# Mutating an antibody Fv against a Methylophaga DUF2007 domain-containing protein

Target sequence: MEIIFAGNTLLEAHIISGLLTANDIANHVSGHYLQGAVGDLPATDFAHVLIHDLADKDLALQLIEDYETGRLALTTPDSG

Starting Fv, numbered sequentially along each chain: VH: QVQLQESGPGLVKPSETLSLTCTVSGFYHMIISVHWVRQAPGKGLEWLGVIDFSSYTDYNTPFTSRLTISVDTSKNQFSLKLSSVTAADTAVYYCARAFNLGFSHWGQGTLVTVSS VL: EIVLTQSPDFQSVTPKEKVTITCRASQSVSWNLHWYQQKPDQSPKLLIKHTSLSISGIPSRFSGSGSGTDFTLTINSLEAEDAATYYCQQSGSLVLTFGQGTKLEIK

Predicted complex (target, then binder):
């Protein structure tokens, strides 16, 4: 069990978890409770996506990076 | 492409508040986070803190009493305020966008000098 | 706080040589270690994420390896344009930290 993605929001973590699941990479989201907390505690704990099998690490990291690259291209129509 | 640009006064007097703005363009949606990093002249990089579009913040421990990071989502602007500055706060200040906590996009940086 | 210690602090290098820079973390960061290049009067530029993940637009001569506490950035055939300061950065701890930097100059 290894952290493969650290996001600032629960939404971001669930988007990444869905990507990995769609590619048959077993995973889950954890650490999300502090992202929703309001009060004296700083928001220092990131929402994490964990992969269950370390053999999926390189593929998972590549999928996450490819998703981000494609996402940024979609938000700037003239960029490519 | 995501583009970040810092702006603000280049000179601040000791004991006053340093105030900077980072204007972000080309981002996809509201899950983007902006980090602030500074670099004293001739020194290395120091992480200051982070904010996302939901206004959740996290600050590096030495700065928790003096640092405020905020966002104006209507203007895609992120602000940094550092109170009670001294000469030790003289640095180039960067705003940067992280994805999976690697800083993929940086502003050009703005030098802030703290001097009488 | 996780302290990152780079070696060497400074190295004078010849073009076309293989160059290695090391980064040691005071605690394990798993594979959550990233490398940046910074040229004078420029912003840092991301070279490598997560120990060894290649970044689009970065020359293939840059590679990364390691795990846990010991990491290496390798430039397999140095180009003159690679003269810069290099930083490692960890994201295994909630407070993000950078190494002190390694300056490469061309002989």
């Amino acid at each position: 069990m290894e952290i493969i993605f650290a996001g600032n929001t629960l939404l971001e973590a669930h988007i990444i978890s869905g990507l990995l699941t769609a590619n048959d990479i077993a995973n889950h989201v954890s650490g999300h409770y502090l992202q929703g907390a309001v009060g004296d505690l700083p928001a220092t704990d990131f929402a994490h996506v964990l992969i269950h099998d370390l053999a999926d690490k390189d593929l998972a990291l590549q999928l996450i990076e490819d998703y981000e690259t494609g996402r940024l291209a979609l938000t700037t129509p003239d960029s490519g | 492409q995501v583009q970040l640009q810092e702006s603000g006064p280049g000179l601040v007097k000791p004991s006053e508040t340093l105030s900077l703005t980072c204007t972000v363009s080309g981002f996809y949606h509201m899950i983007i986070s902006v980090h602030w990093v500074r670099q004293a002249p001739g020194k290395g990089l120091e992480w200051l803190g982070v904010i996302d579009f939901s206004s959740y913040t996290d600050y590096n421990t030495p700065f928790t009493s003096r640092l405020t990071i905020s966002v104006d989502t209507s203007k895609n602007q992120f602000s940094l305020k550092l109170s009670s500055v001294t000469a030790a706060d003289t640095a180039v200040y960067y705003c940067a966008r992280a994805f999976n906590l690697g800083f993929s996009h940086w502003g050009q940086g703005t030098l802030v000098t703290v001097s009488s | 706080e996780i302290v990152l210690t780079q070696s060497p602090d400074f190295q004078s290098v010849t073009p076309k040589e293989k160059v290695t820079i090391t980064c040691r973390a005071s605690q394990s960061v798993s594979w959550n270690l990233h490398w940046y290049q910074q040229k004078p009067d420029q912003s840092p530029k991301l070279l490598i994420k997560h120990t060894s993940l290649s970044i689009s637009g970065i020359p293939s001569r840059f590679s990364g390896s390691g795990s846990g506490t010991d990491f290496t950035l390798t430039i397999n055939s140095l180009e003159a344009e690679d003269a810069a300061t290099y930083y490692c950065q960890q994201s295994g701890s909630l407070v993000l930290t950078f190494g002190q930097g390694t300056k490469l100059e061309i002989k």

Every structure and outcome here is a computer prediction, and none has been confirmed by experiment.

## Heavy-chain N100M

How does N100M compare with the starting baseline? It probably performs far worse.

Heavy-chain N100 hydrogen-bonds to the backbone of target I4 and A6 and rests against F5. The mutant cannot be placed reliably, but methionine lacks the amide that likely secures this strand.

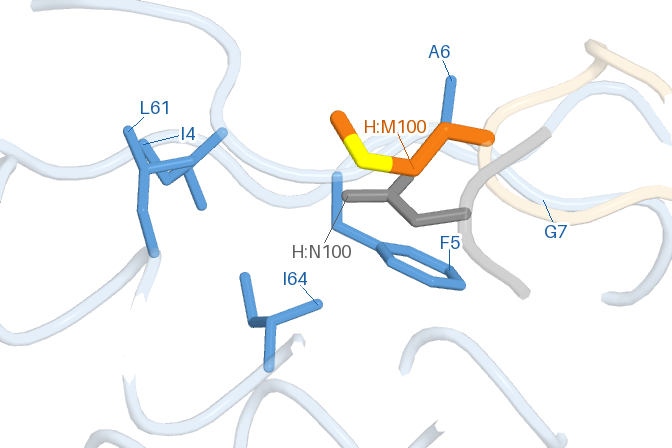
Heavy-chain N100M near target I4, F5 and A6, with the old side chain gray, the new one orange and target residues blue. Each close-up shows one of several predicted models, with close polar atoms joined by dashes; the text counts only contacts that most of the models share.

## Heavy-chain N100S

Is N100S bad news for binding? Yes, predicted binding falls.

Serine can form hydrogen bonds, but may be too short to bridge target I4 and A6 as asparagine does. Its own contacts are uncertain.

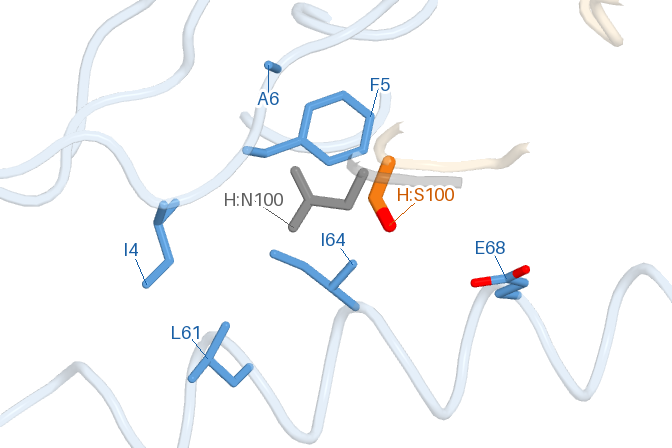
Heavy-chain N100S beside target I4, F5 and A6.

## Heavy-chain I31F and light-chain W31S

Is the binder improved by I31F with W31S? It appears not: modelled binding worsens.

Heavy-chain I31 touches target E12, while light-chain W31 covers target E2, I3, I4, L54 and K57. Serine could hardly cover as much, though without a dependable structure the two effects cannot be separated.

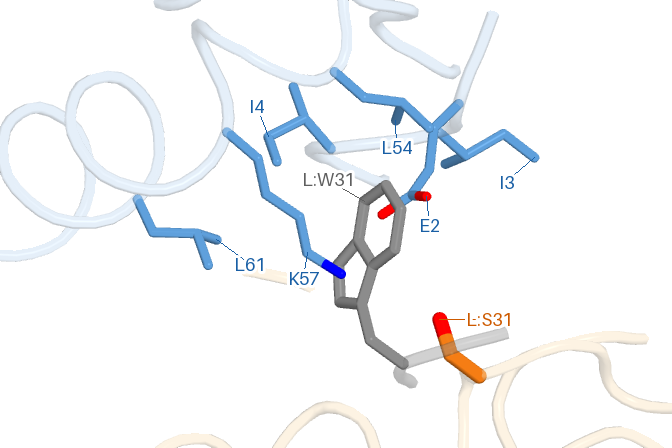
Light-chain W31S with target E2, I4, L54 and K57.

## Heavy-chain Y28S and N100G

What's the likely effect of Y28S with N100G? A large loss in predicted binding.

Heavy-chain Y28 lies against target T75. This design removes both that ring and the strand-binding amide, and no clear binding arrangement emerges.

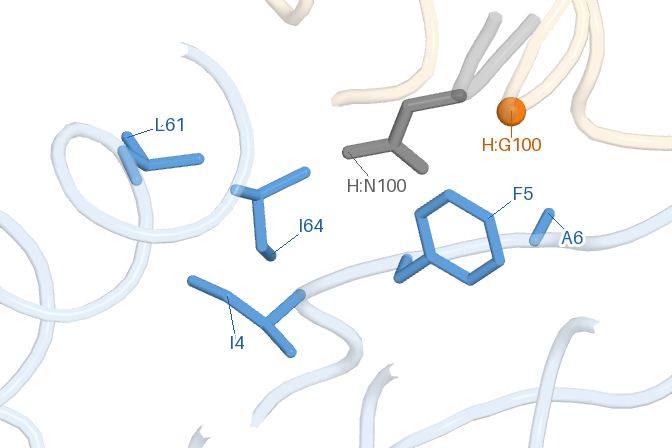
Heavy-chain N100G beside target I4, F5 and A6.

## Heavy-chain Y28Q and light-chain L53W

Would Y28Q with L53W bind differently from the baseline? Yes, it is expected to bind more weakly.

Glutamine replaces the ring beside target T75. Light-chain L53 fits against target L61, Q62 and E65, where tryptophan may be too bulky, although the new contacts are unresolved.

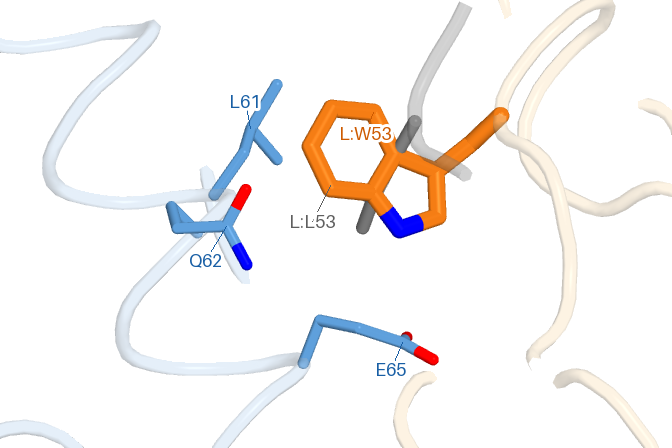
Light-chain L53W with target L61, Q62 and E65.

## Heavy-chain N100V and light-chain I55K

How do N100V and I55K fare against the baseline? They probably do much worse.

Light-chain I55 only grazes target E65. Lysine could attract that acid, but valine's side chain cannot hydrogen-bond to the target strand. The structure is too uncertain to show either effect.

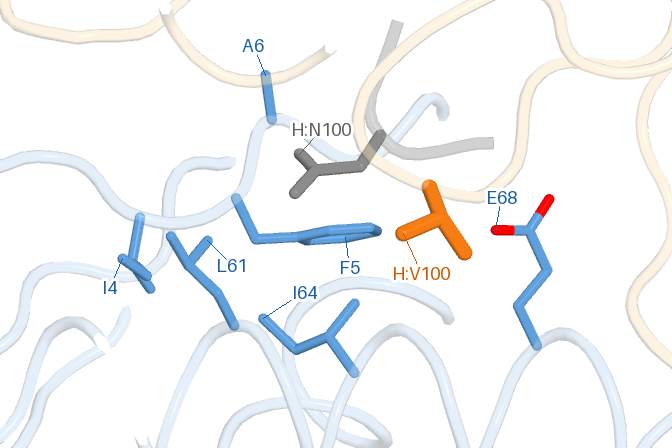
Heavy-chain N100V near target I4, F5 and A6.

## Heavy-chain F99K and light-chain L53T

Are F99K and L53T bad news? Yes, predicted binding drops sharply.

Heavy-chain F99 nestles against target F5, I64 and E68. Lysine brings charge to a partly greasy patch, while threonine offers the target helix less nonpolar surface than leucine. Either could hurt, and neither can be located reliably.

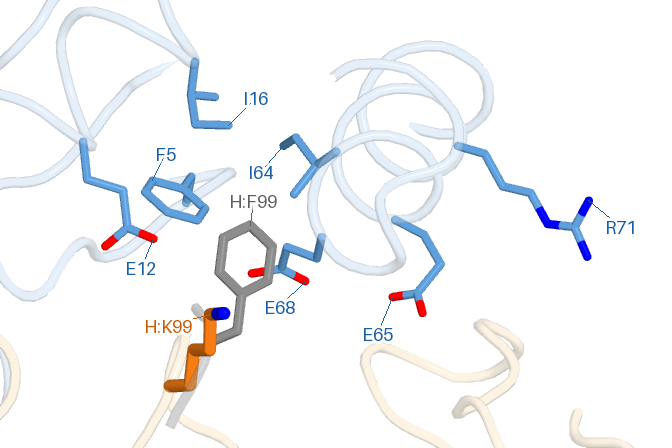
Heavy-chain F99K among target F5, I64 and E68.

## Heavy-chain F99M and L101V

Do F99M and L101V improve the binder? Apparently not: computed binding is far weaker.

Heavy-chain L101 meets target A6 and F46, next to the F99 patch. Both replacements stay hydrophobic, yet the design finds no convincing fit, suggesting that shape and reach matter too.

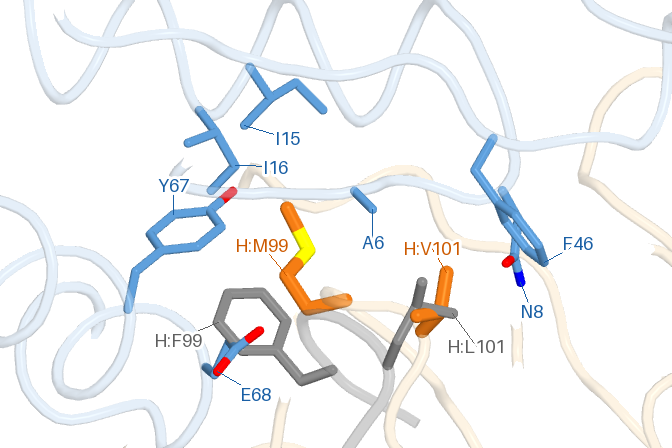
Heavy-chain F99M and L101V with target A6, F46 and E68.

## Heavy-chain I31T and light-chain W31E

What should we expect from I31T with W31E? Likely a large loss in binding.

Threonine shrinks the side chain facing target E12, and glutamate replaces a broad ring with a negative charge near target E2. Lost packing and repulsion are plausible, though the mutant's placement is unclear.

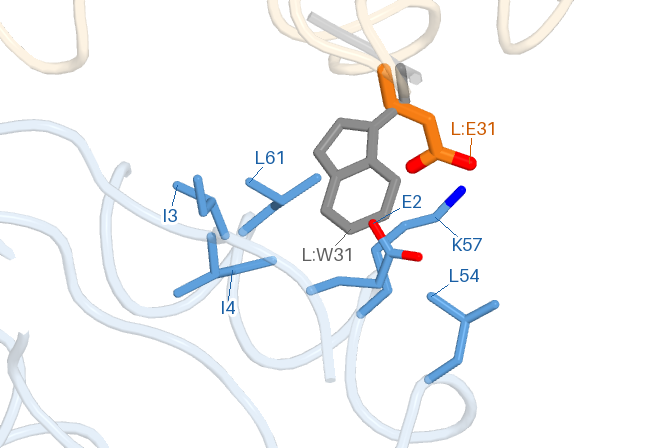
Light-chain W31E overlaid on the baseline pose, with target E2, I4, L54 and K57.

## Light-chain S30Y and K49R

Would S30Y with K49R change binding? Yes, it is predicted to weaken.

Light-chain S30 hydrogen-bonds to target E2, and light-chain K49 forms a salt bridge with target E65. Arginine keeps the charge, but either larger residue might disturb the geometry. No trustworthy structure settles which.

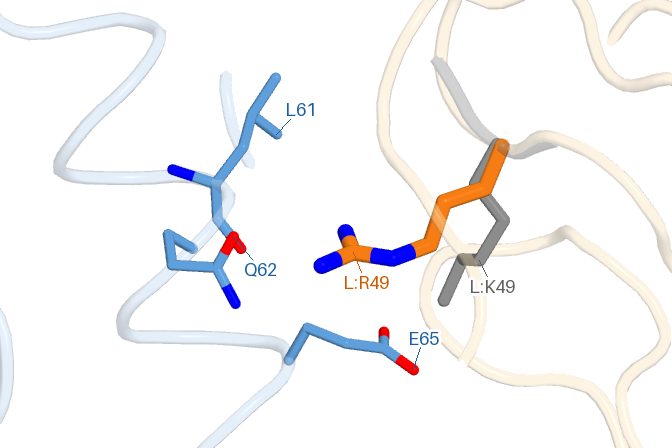
Light-chain K49R overlaid on the baseline pose, near target L61, Q62 and E65.

## Heavy-chain Y56I and F99H

How does Y56I with F99H measure up? It probably falls far below the baseline.

Heavy-chain Y56 just brushes target A43. Histidine is smaller and more polar than phenylalanine and may suit target F5 and I64 poorly, but the new contacts are unknown.

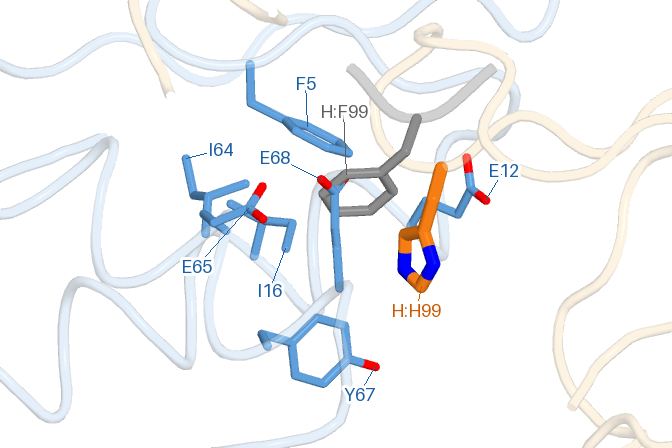
Heavy-chain F99H among target F5, I64 and E68.

## Heavy-chain I31F

Is I31F alone bad news? No, it is good news for predicted binding, and this design becomes the baseline.

Where isoleucine meets only target E12, phenylalanine also reaches L11 and I15, probably burying more of the helix's hydrophobic face. The gain comes despite light-chain L53 losing contact with target L61. It also points to light-chain W31S as the liability in the earlier pairing.

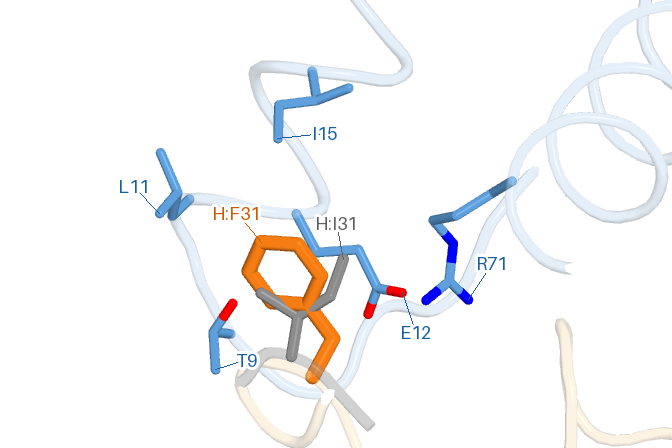
Heavy-chain I31F with target L11, E12 and I15.

## Light-chain S30G and W31N

Is the new baseline improved by S30G with W31N? It appears not: modelled binding is much worse.

Light-chain S30 now only skims target E2, whereas W31 spans target E2, I4, L54 and K57. Losing the ring seems the likelier cause, although the mutations are not separated and the complex is poorly defined.

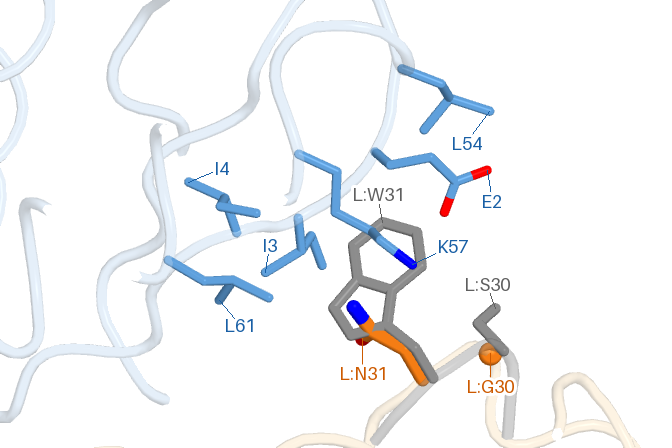
Light-chain S30G and W31N overlaid on the baseline pose, with target E2, I4, L54 and K57.

## Heavy-chain F27Y and light-chain H50M

What's the likely effect of F27Y with H50M? A steep fall in predicted binding.

Heavy-chain F27 leans on target R71 and L72, and light-chain H50 on target L61. One gains a hydroxyl and the other loses its ring, but with no reliable mutant structure, the contacts do not explain so large a loss.

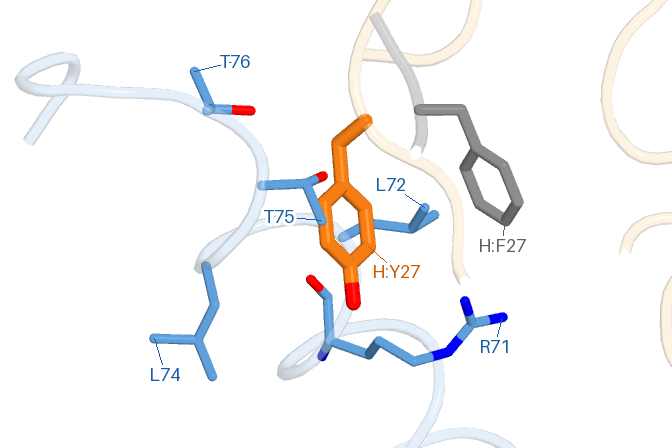
Heavy-chain F27Y overlaid on the baseline pose, near target R71 and L72.

## Heavy-chain Y28D and Y56W

Would Y28D with Y56W bind any differently? Yes, more strongly in the prediction, so both join the baseline.

Heavy-chain position 28 trades packing against target T75 for a light touch on R71, whose positive charge may favor aspartate. Heavy-chain position 56 trades packing against target A43 for a glancing contact with T44. These sparse contacts do not explain the gain, and neither mutation can claim it alone.

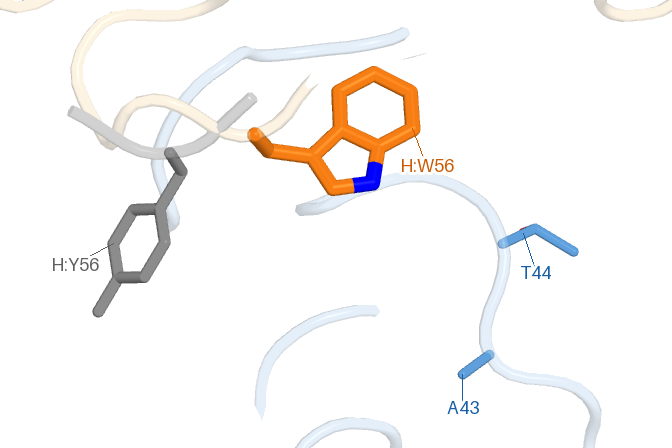
Heavy-chain Y56W beside target A43 and T44.

## Heavy-chain D52T and S54D

How do D52T and S54D compare with that baseline? They probably outperform it, and both are carried forward.

Heavy-chain D52 grazes target N8, and threonine grazes both N8 and F46. Heavy-chain position 54 makes no consistent contact before or after. Moving the charge outward may help the loop settle, but the contacts at these positions offer little explanation.

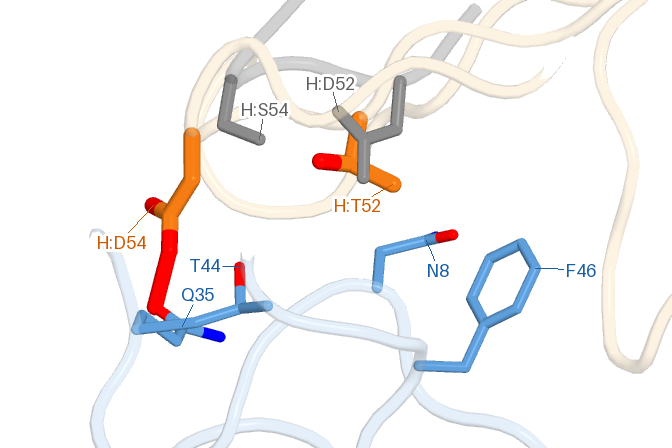
Heavy-chain D52T and S54D with target N8, T44 and F46.

## Heavy-chain R97H and F99W

Are R97H and F99W bad news? Neither good nor bad: predicted binding is about the same, and the baseline stays.

Histidine gives up arginine's salt bridge to target E68, while removing a positive charge near target R71. Tryptophan keeps phenylalanine's contacts, adds target E12, I16 and Y67, and hydrogen-bonds to the I64 backbone. Light-chain K49 also gains packing against target E65. These gains may offset the lost salt bridge.

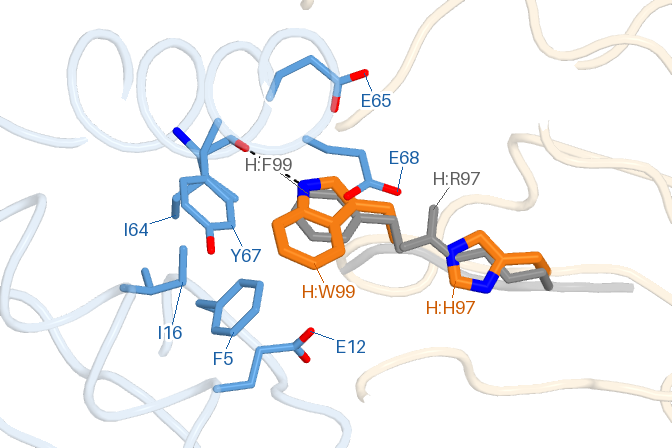
Heavy-chain R97H and F99W with target F5, I64, Y67 and E68.

## Heavy-chain N100F and light-chain W31R

Is the binder improved by N100F with W31R? It appears not: computed binding worsens greatly.

The antibody adopts a different pose. Phenylalanine lies against target F5, E12, I16, Y67 and R71 without asparagine's hydrogen bonds, and arginine holds none of tryptophan's contacts. The new packing apparently cannot replace those anchors.

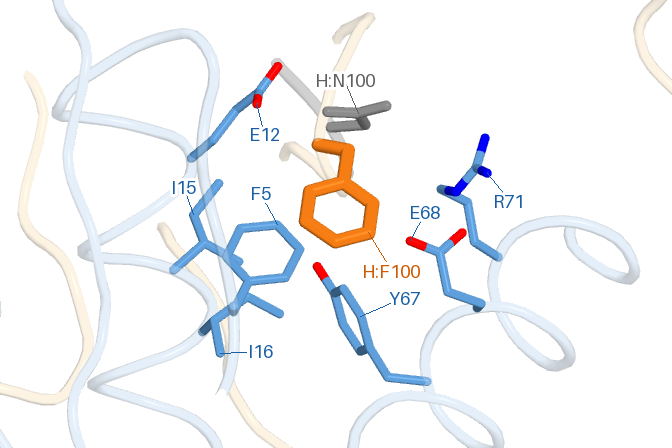
Heavy-chain N100F, with the old binder overlaid on the new pose, near target F5, E12, I16, Y67 and R71.

## The resulting design

The best design carries heavy-chain Y28D, I31F, D52T, S54D and Y56W, with the light chain unchanged. It is predicted to bind far better than the start, with moderate confidence in the interface.

Its sequence: VH: QVQLQESGPGLVKPSETLSLTCTVSGFDHMFISVHWVRQAPGKGLEWLGVITFDSWTDYNTPFTSRLTISVDTSKNQFSLKLSSVTAADTAVYYCARAFNLGFSHWGQGTLVTVSS VL: EIVLTQSPDFQSVTPKEKVTITCRASQSVSWNLHWYQQKPDQSPKLLIKHTSLSISGIPSRFSGSGSGTDFTLTINSLEAEDAATYYCQQSGSLVLTFGQGTKLEIK

In this complex, heavy-chain W56 lies along target A43 through F46 and hydrogen-bonds to the T44 backbone. Heavy-chain F31 also reaches target R71 and makes a backbone hydrogen bond to target N8.

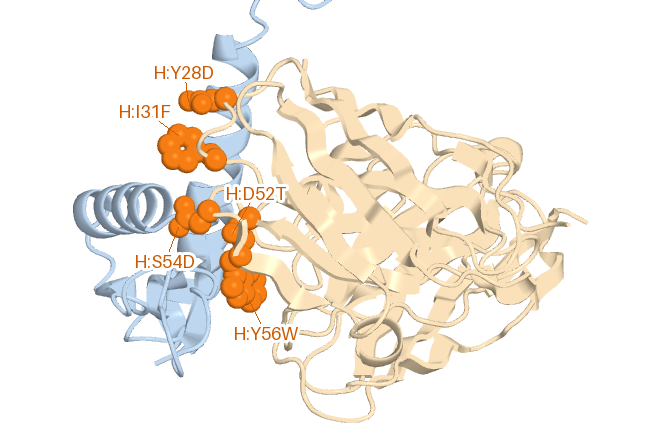
The whole complex, with the target pale blue, the binder pale orange and side chains that differ from the start as orange spheres.

## What this target wants from a binder

The predictions most clearly favor two heavy-chain residues: asparagine at 100, bonding to the backbone of target I4 and A6, and phenylalanine at 31, covering target L11, E12 and I15. Both are supported by single mutations.

Paired mutations suggest keeping light-chain W31 across target E2, I4, L54 and K57, a large hydrophobic aromatic at heavy-chain 99, and heavy-chain L101 against target A6 and F46. The best design also retains salt bridges from heavy-chain R97 to target E68 and from light-chain K49 to target E65. Heavy-chain D28 with W56, and T52 with D54, are favored as pairs.

Above all, the predictions discourage replacing heavy-chain N100, or swapping the rings at light-chain 31 and heavy-chain 99 for smaller, more polar or charged side chains.